Mutational analysis of a minibinder against a Sphingomonas STAS/SEC14 domain-containing protein

Target sequence: MYDVSFDHDAQLLAIRWHRIFTPDEVVAYTRDVMRQFLAAHFRPGYRLMIDMSACGPQAQETLAALAQHMGPFPKASRIAIVAISAVLRGQVRRVMTQSYMRLFDDAAAARGWVVE

Starting binder sequence: MTDEERREKFSREYRRIVRHNAAMSRDIAEFARAAESEEDREYYKEILARRIAFIERYGRKSRGREDRFPPSPEQVAELDEKLAELRELLRE

Modelled complex:
Amino acid sequence: MYDVSFDHDAQLLAIRWHRIFTPDEVVAYTRDVMRQFLAAHFRPGYRLMIDMSACGPQAQETLAALAQHMGPFPKASRIAIVAISAVLRGQVRRVMTQSYMRLFDDAAAARGWVVE
Amino acid sequence: MTDEERREKFSREYRRIVRHNAAMSRDIAEFARAAESEEDREYYKEILARRIAFIERYGRKSRGREDRFPPSPEQVAELDEKLAELRELLRE
């Protein structure tokens, strides 16, 4: 469903999504990422990359639920979202309005920017 | 979709969100209990407090004109019970 990695040198939390999430998977995902984040000793000010390049458009309400549950999560200083589909990028922009978030269609470019 | 189907959908969603966030909060409390330093313990408690606040805001939010299907008295009682348990964990 997804892969999570922590790069301590870059202070980067990198998540790759492999497919569309269901509503039940939203709740499991949020809890699992929180557990791993705390176990990795990450702090506010980390870098976040979410690679959705293997995904097509999501249900808008699913993305909204993800954004809602992640609201109380410790704050990243930069967020890079990789989304190939223009429709998916539009969906992301409707739920994520942070000035420190950028959308990319290339994972290497996203990683280069988010760790700066 | 009928009103009864719509009500059941909202009821399942409410239950899922409350229970999921309570479970996550208990995970965070365990990190705080197991913390090796006071700095880590305070950090985890701050995260726990934020998640508790989210649960309360979600669980008690006013349902406007769009939501004619409020949580049941049993679901509100469960919310209250979980909040009380979590607040006790935060004070430990």

All structures and binding effects described here come from computer modelling, not from measurement.

Round 1. The binder receives p.Asp3Glu, p.Ile17Leu and p.Ser25Gln, all in helix 1. Only Ile17 has a steady contact, with target His69. With these mutations, the modelled association deteriorates sharply, and the starting design remains the current lead. Leu17 touches target Gln68 and His69, while in binder helix 2, Ile47 loses its packing and Arg51 a hydrogen bond. The contacts do not reveal how such mild substitutions cause this.

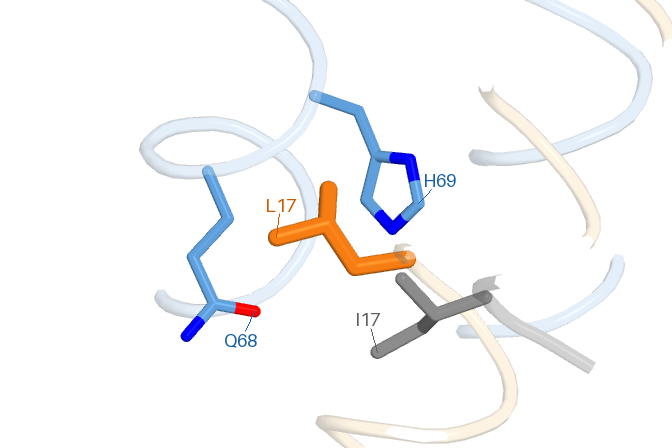
Close-up of p.Ile17Leu beside target Gln68 and His69, with the old side chain gray, the new one orange and target residues blue. Here and below, any dashes link polar atoms that lie close in one sampled model; only those that persist from model to model count as bonds in the text.

Round 2. The mutations are p.His20Asn, p.Met24Ile and p.Arg50Gly. His20 rests on target Val27, Met24 lies against target Thr30, Arg31 and Met34, and Arg50 grazes target Pro72. Predicted binding surpasses that of the current lead, and all three mutations are carried forward. Asn20 keeps the original contact and adds hydrogen bonds to target Thr30 and His69, while Ile24 retains target Arg31 and Met34. The small amide, able to donate and accept hydrogen bonds, plausibly contributes, although its effect is not isolated.

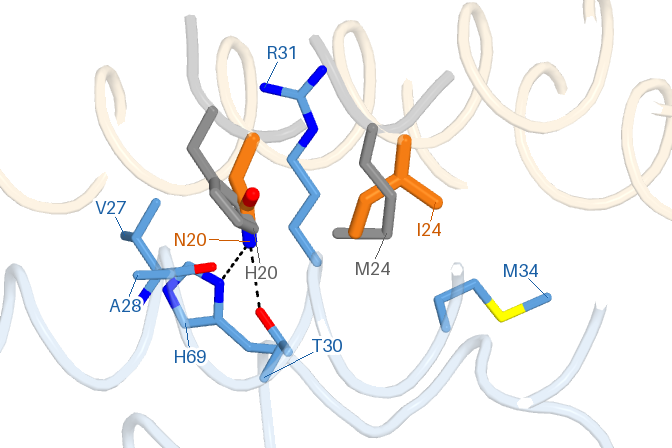
Close-up of p.His20Asn and p.Met24Ile with target Val27, Thr30, Arg31, Met34 and His69.

Round 3. This variant carries p.Asp27Ser, p.Tyr44Leu and p.Arg51Glu. Asp27 forms salt bridges with target Arg31 and Arg35, Tyr44 contacts target Leu38, and Arg51 hydrogen-bonds to the backbone of target Pro72. Here the mutations lower predicted binding greatly and are discarded. The binder shifts position, Ser27 reaches only target Arg31, Leu44 scarcely meets target Leu38, and Glu51 keeps packing but no hydrogen bond. Serine may be too short to replace the aspartate, but the shift obscures individual effects.

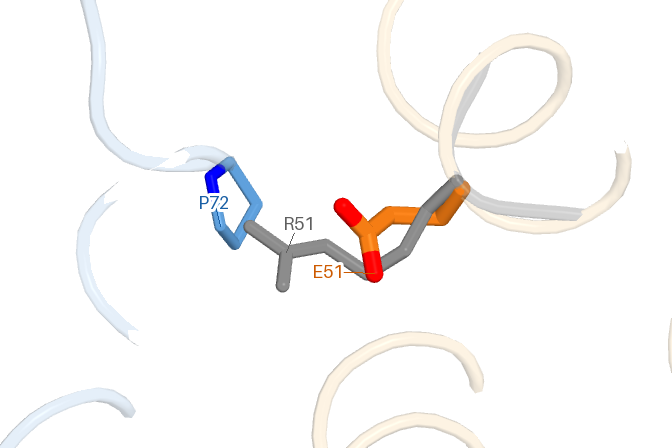
Close-up of p.Arg51Glu near target Pro72, with the old binder laid onto the new pose.

Round 4. Helix 1 receives p.Glu13Asp, p.Arg16Asn and p.Phe31His. Glu13 hydrogen-bonds to target His69, Arg16 pairs with target Asp24 and lies across Pro23 and Val27, and Phe31 covers target Leu38 and Ala39. Introducing these mutations markedly lowers predicted affinity, so the current lead stands. Asp13 and Asn16 largely disengage, and His31 retains only target Leu38. Losing arginine's reach and positive charge is a likely contributor.

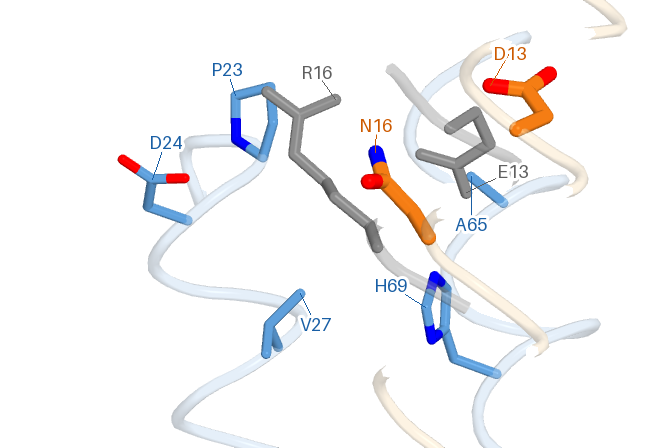
Close-up of p.Arg16Asn and p.Glu13Asp with target Pro23, Asp24, Val27, Ala65 and His69.

Round 5. Helix 2 receives p.Tyr44Arg, p.Ile47Phe and p.Tyr58Asp. Tyr44 contacts target Leu38, Ile47 lightly touches target Met34 and Leu38, and Tyr58 rests on target Gln68. The variant is expected to bind more weakly than the current lead and is dropped. Phe47 packs against target Met34, Leu38, Phe73 and Pro74, Arg44 still meets target Leu38, and Asp58 hydrogen-bonds to target Gln68. However, binder Arg16 loses its salt bridge, which may outweigh these local gains.

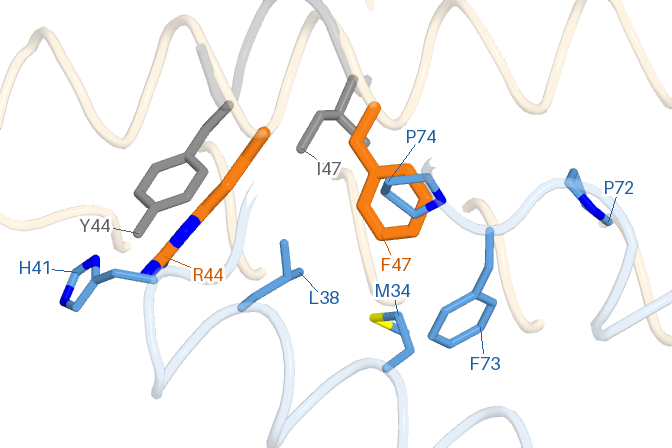
Close-up of p.Ile47Phe and p.Tyr44Arg with target Met34, Leu38, Phe73 and Pro74.

Round 6. The mutations are p.Ile17Val, p.Phe31Asp and p.Phe54Ile. Ile17 contacts target Gln68 and His69, Phe31 target Leu38 and Ala39, and Phe54 target Pro72. The model suggests that this combination hinders recognition of the target, and it is not kept. The binder moves: Val17 and Ile54 both touch target Pro72, but Asp31 hardly reaches target Leu38, and binder Asp27 separates from target Arg35. A carboxylate is probably ill suited to the nonpolar patch that Phe31 covers.

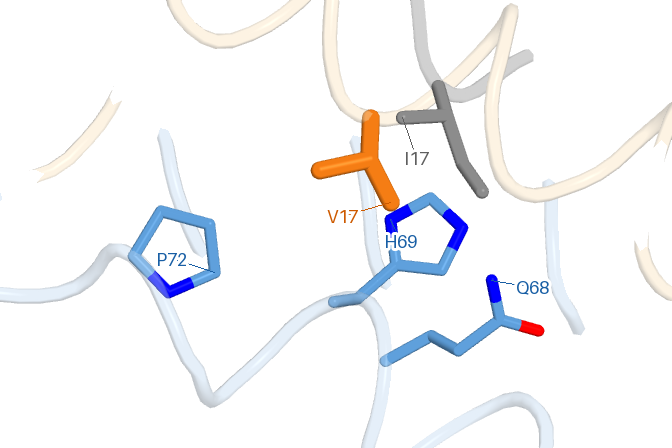
Close-up of p.Ile17Val with target Gln68, His69 and Pro72.

Round 7. This variant combines p.Ile24Val, p.Tyr43Asn and p.Phe54Thr. Ile24 contacts target Arg31 and Met34, Tyr43 target Arg43 and Pro44, and Phe54 target Pro72. With these mutations, the modelled association deteriorates, leaving the current lead in place. Val24 and Thr54 keep the same partners, and Asn43 trades target Pro44 for a hydrogen bond to the backbone of target Phe42. The smaller side chains may bury less surface; as in round 6, the ring at binder position 54 is gone.

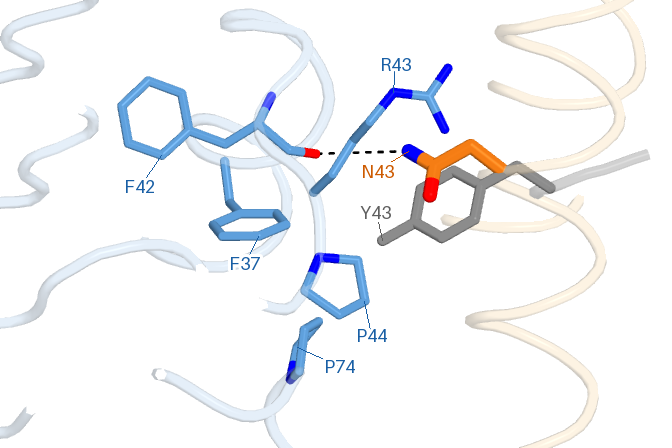
Close-up of p.Tyr43Asn with target Phe42, Arg43 and Pro44.

Round 8. The mutations are p.Asn21Val, p.Asp40Ser and p.Arg51Ala. Asn21 brushes target Pro72, Asp40 forms a salt bridge with target Arg43, and Arg51 hydrogen-bonds to the backbone of target Pro72. Predicted binding exceeds that of the current lead, which this variant replaces. Val21, Ala51 and binder Ile24 all pack against target Pro72, and Ser40 hydrogen-bonds to target His41. Compact nonpolar groups around the proline ring may more than repay the lost polar contacts.

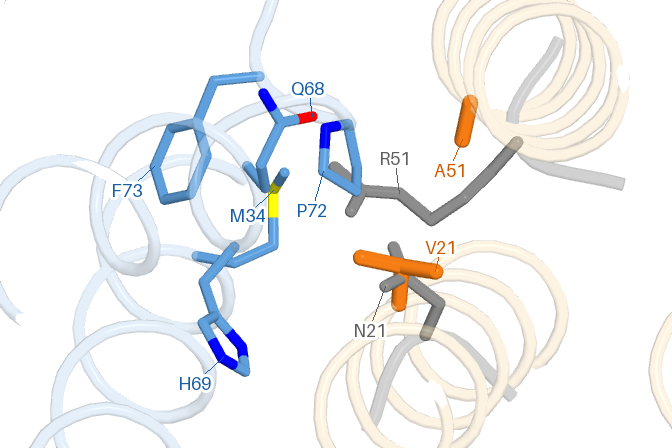
Close-up of p.Arg51Ala and p.Asn21Val with target Met34, His69, Pro72 and Phe73.

Round 9. The binder receives p.Ala23His, p.Asp27Gln and p.Tyr43Ser. Ala23 grazes target Arg31, Asp27 pairs with target Arg31 and Arg35, and Tyr43 lies along the target loop from His41 to Arg43. Here the mutations keep predicted binding about steady and are not adopted. Ser43 gives up most loop contacts, while His23 and Gln27 pack against target Arg31, with Gln27 also hydrogen-bonding to its backbone. These contacts may compensate for the missing salt bridges.

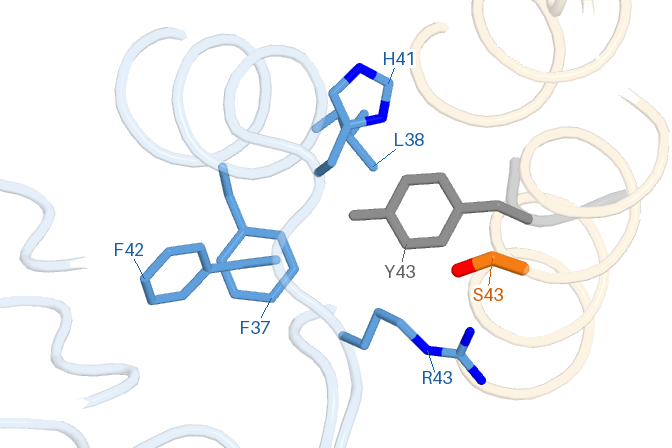
Close-up of p.Tyr43Ser with target His41, Phe42 and Arg43.

Round 10. The mutations are p.Ile17Thr, p.Asp27Tyr and p.Tyr58Pro. Ile17 contacts target Gln68 and His69, Asp27 the same two target arginines, and Tyr58 target Gln68. Introducing them sharply lowers predicted affinity, and none is retained. Thr17 only skims target Gln68, Tyr27 packs against target Arg31 without a polar bond, and Pro58 disengages. Binder Arg16 also loses its salt bridge. These losses probably add up, and proline may disturb helix 2.

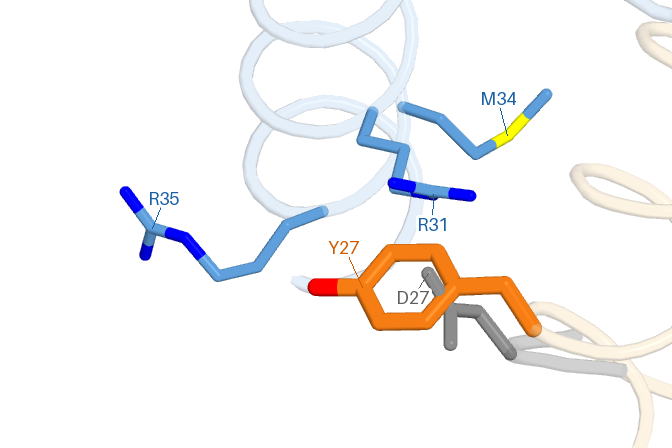
Close-up of p.Asp27Tyr with target Arg31, Met34 and Arg35.

Round 11. This variant carries p.Ile17Leu, p.Ile55Leu and p.Tyr58Phe. Ile17 contacts target Gln68 and His69, Ile55 has no steady partner, and Tyr58 rests on target Gln68. The variant will presumably bind on par with the current lead, which is retained. Leu17 preserves both contacts, Leu55 has no steady partner either, and Phe58 touches target Gln68 lightly. Similar size and hydrophobicity probably explain the tolerance, suggesting that leucine alone does not account for round 1.

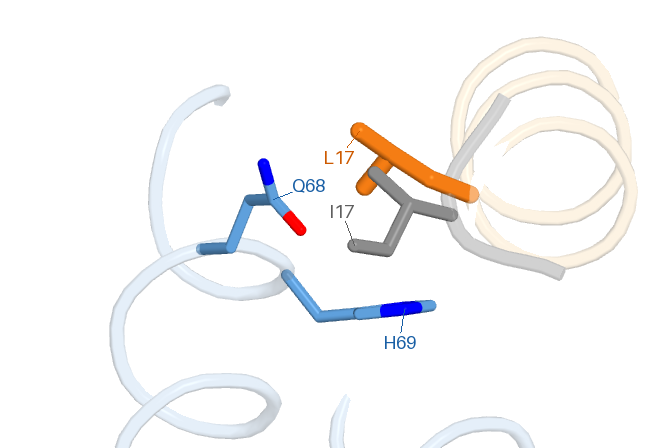
Close-up of p.Ile17Leu with target Gln68 and His69.

Round 12. The mutations are p.Ile24Phe, p.Ile28Ser and p.Tyr43Ala. Ile24 sits among target Thr30, Arg31, Met34 and Pro72, Ile28 covers target Met34 and Leu38, and Tyr43 lines the target His41 loop. The model suggests that these changes severely hinder recognition, and they are discarded. Phe24 keeps the same neighbours, Ser28 makes only marginal contact, and Ala43 retains just target Arg43. Since round 9 tolerates a small residue at binder position 43, lost hydrophobic packing at 28 or crowding at 24 seems the likelier cause.

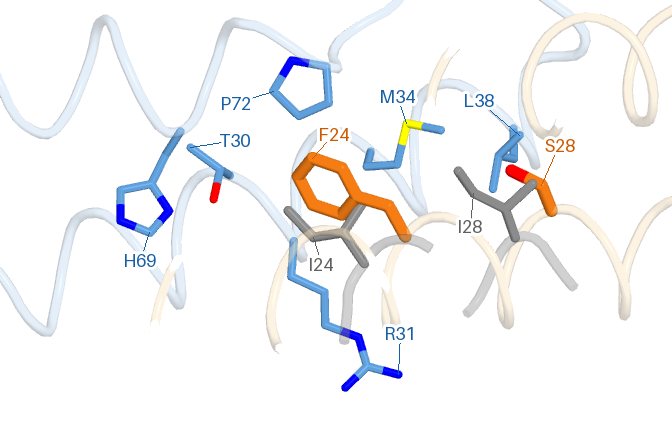
Close-up of p.Ile24Phe and p.Ile28Ser with target Thr30, Arg31, Met34, Leu38 and Pro72.

Round 13. Helix 1 receives p.Lys9Ser, p.Ile17Leu and p.Ile24Met. Lys9 forms a salt bridge with target Glu61, and the isoleucines have the contacts described in rounds 11 and 12. With these mutations, the modelled association seems to hold, and the current lead is unchanged. Ser9 disengages, whereas Leu17 and Met24 keep the isoleucines' partners. The salt bridge appears dispensable, and the tolerated return to methionine hints that p.Met24Ile is not the main gain of round 2.

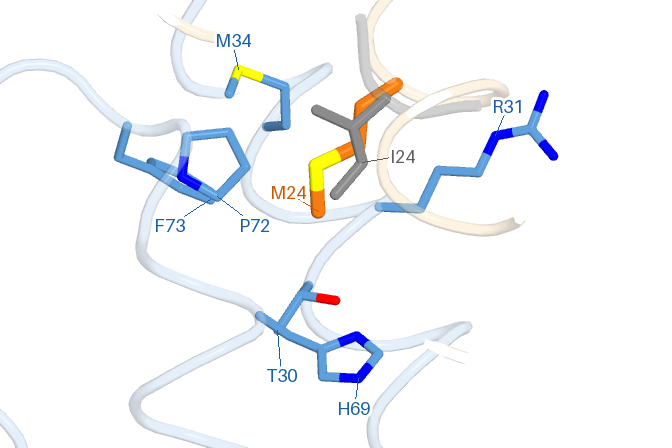
Close-up of p.Ile24Met with target Thr30, Arg31, Met34 and Pro72.

Round 14. The mutations are p.Ile17Thr, p.Ile28Leu and p.Tyr58Asn. Ile17 contacts target Gln68 and His69, Ile28 target Met34 and Leu38, and Tyr58 target Gln68. Predicted binding trails that of the current lead by a wide margin, so the variant is dropped. Thr17 exchanges its packing for a hydrogen bond to target His69, Leu28 loses target Met34, and Asn58 disengages. The result echoes round 10, but both rounds alter binder positions 17 and 58, so lost packing at either could be responsible.

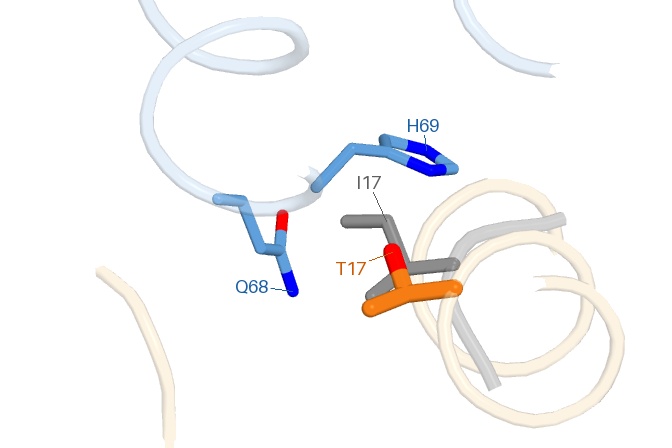
Close-up of p.Ile17Thr with target Gln68 and His69.

Round 15. This variant combines p.Arg16Gly, p.Ile47Val and p.Ala51Leu. Arg16 engages target Pro23, Asp24 and Val27, Ile47 target Leu38 and Pro74, and Ala51 target Pro72. Here the mutations lower predicted binding steeply and are not kept. Gly16 loses all the arginine's partners, Val47 loses target Pro74, and Leu51 only grazes target Pro72. Binder Asn20 also loses its hydrogen bond to target Thr30. As in round 4, removing Arg16 is a likely cause.

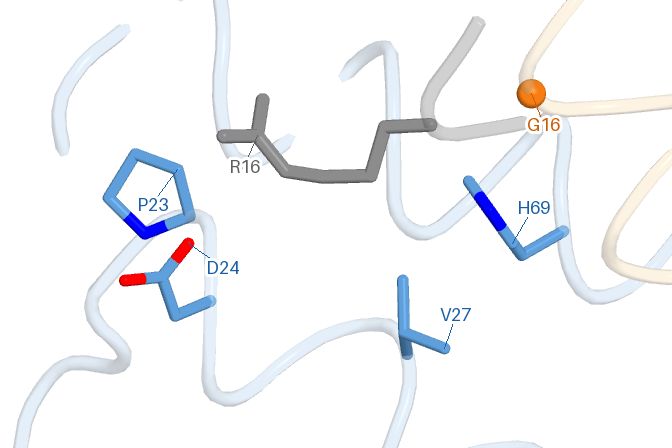
Close-up of p.Arg16Gly with target Pro23, Asp24, Val27 and His69.

Round 16. The mutations are p.Glu13Ile, p.Ala23Gly and p.Tyr44Ile. Glu13 and Ala23 lightly touch target Ala65 and Arg31, respectively, while Tyr44 packs against and hydrogen-bonds to target His41 and Leu38, the latter through its backbone. Introducing these mutations leaves predicted affinity about the same, and they are not adopted. Ile13 and Gly23 remain marginal, and Ile44 only brushes target Leu38. The tyrosine's bonds may add little, or new contacts from binder Tyr43 may offset their loss.

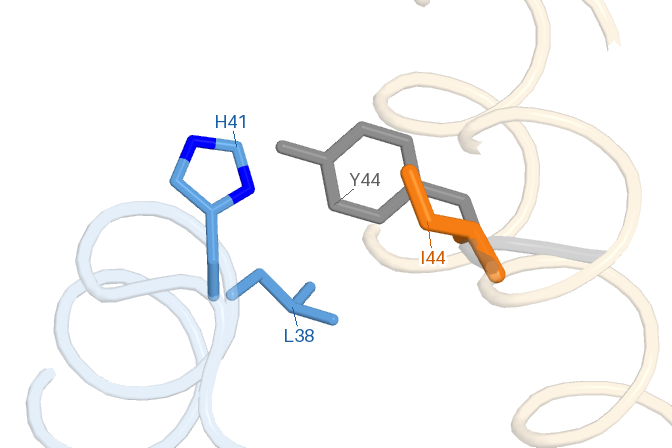
Close-up of p.Tyr44Ile with target Leu38 and His41.

The best design overall is the round 8 variant, which carries p.His20Asn, p.Asn21Val, p.Met24Ile, p.Asp40Ser, p.Arg50Gly and p.Arg51Ala. It is predicted to bind better than the starting design, and its interface is modelled with confidence.

Final binder sequence: MTDEERREKFSREYRRIVRNVAAISRDIAEFARAAESEESREYYKEILAGAIAFIERYGRKSRGREDRFPPSPEQVAELDEKLAELRELLRE

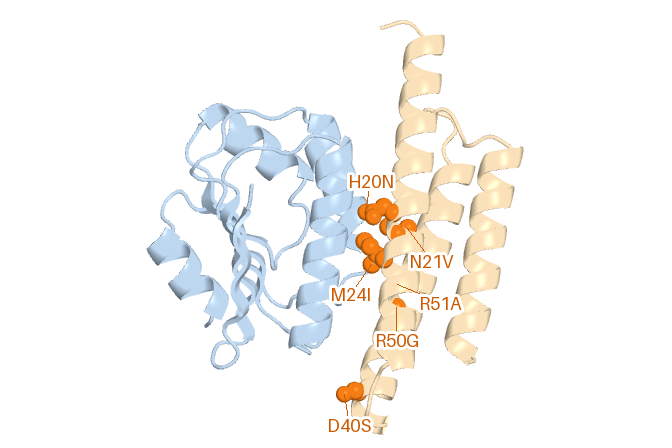
The whole final complex, with the target pale blue, the binder pale orange and side chains that differ from the start as orange spheres.

Because every round combines mutations, preferences at single positions remain inferences. The predictions favor a hydrophobic centre: isoleucine or methionine at binder position 24, with Ile28, Phe31 and Ile47, covering target Met34, Leu38 and Pro74. Around target Pro72, they favor compact Val21 and Ala51 alongside aromatic Phe54. Near target Gln68 and His69, they favor isoleucine or leucine at binder position 17 and an aromatic ring at 58.

The favored polar contacts are binder Arg16 with target Asp24, binder Asn20 with target Thr30 and His69, and binder Asp27 with target Arg31 and Arg35, although glutamine is tolerated at 27 in one combination. Binder positions 9, 13, 23, 43 and 44 appear more permissive. The predictions argue against removing Arg16, placing polar residues at binder positions 17, 28, 31 or 58, shrinking Phe54, or adding bulk at 24, 47 or 51.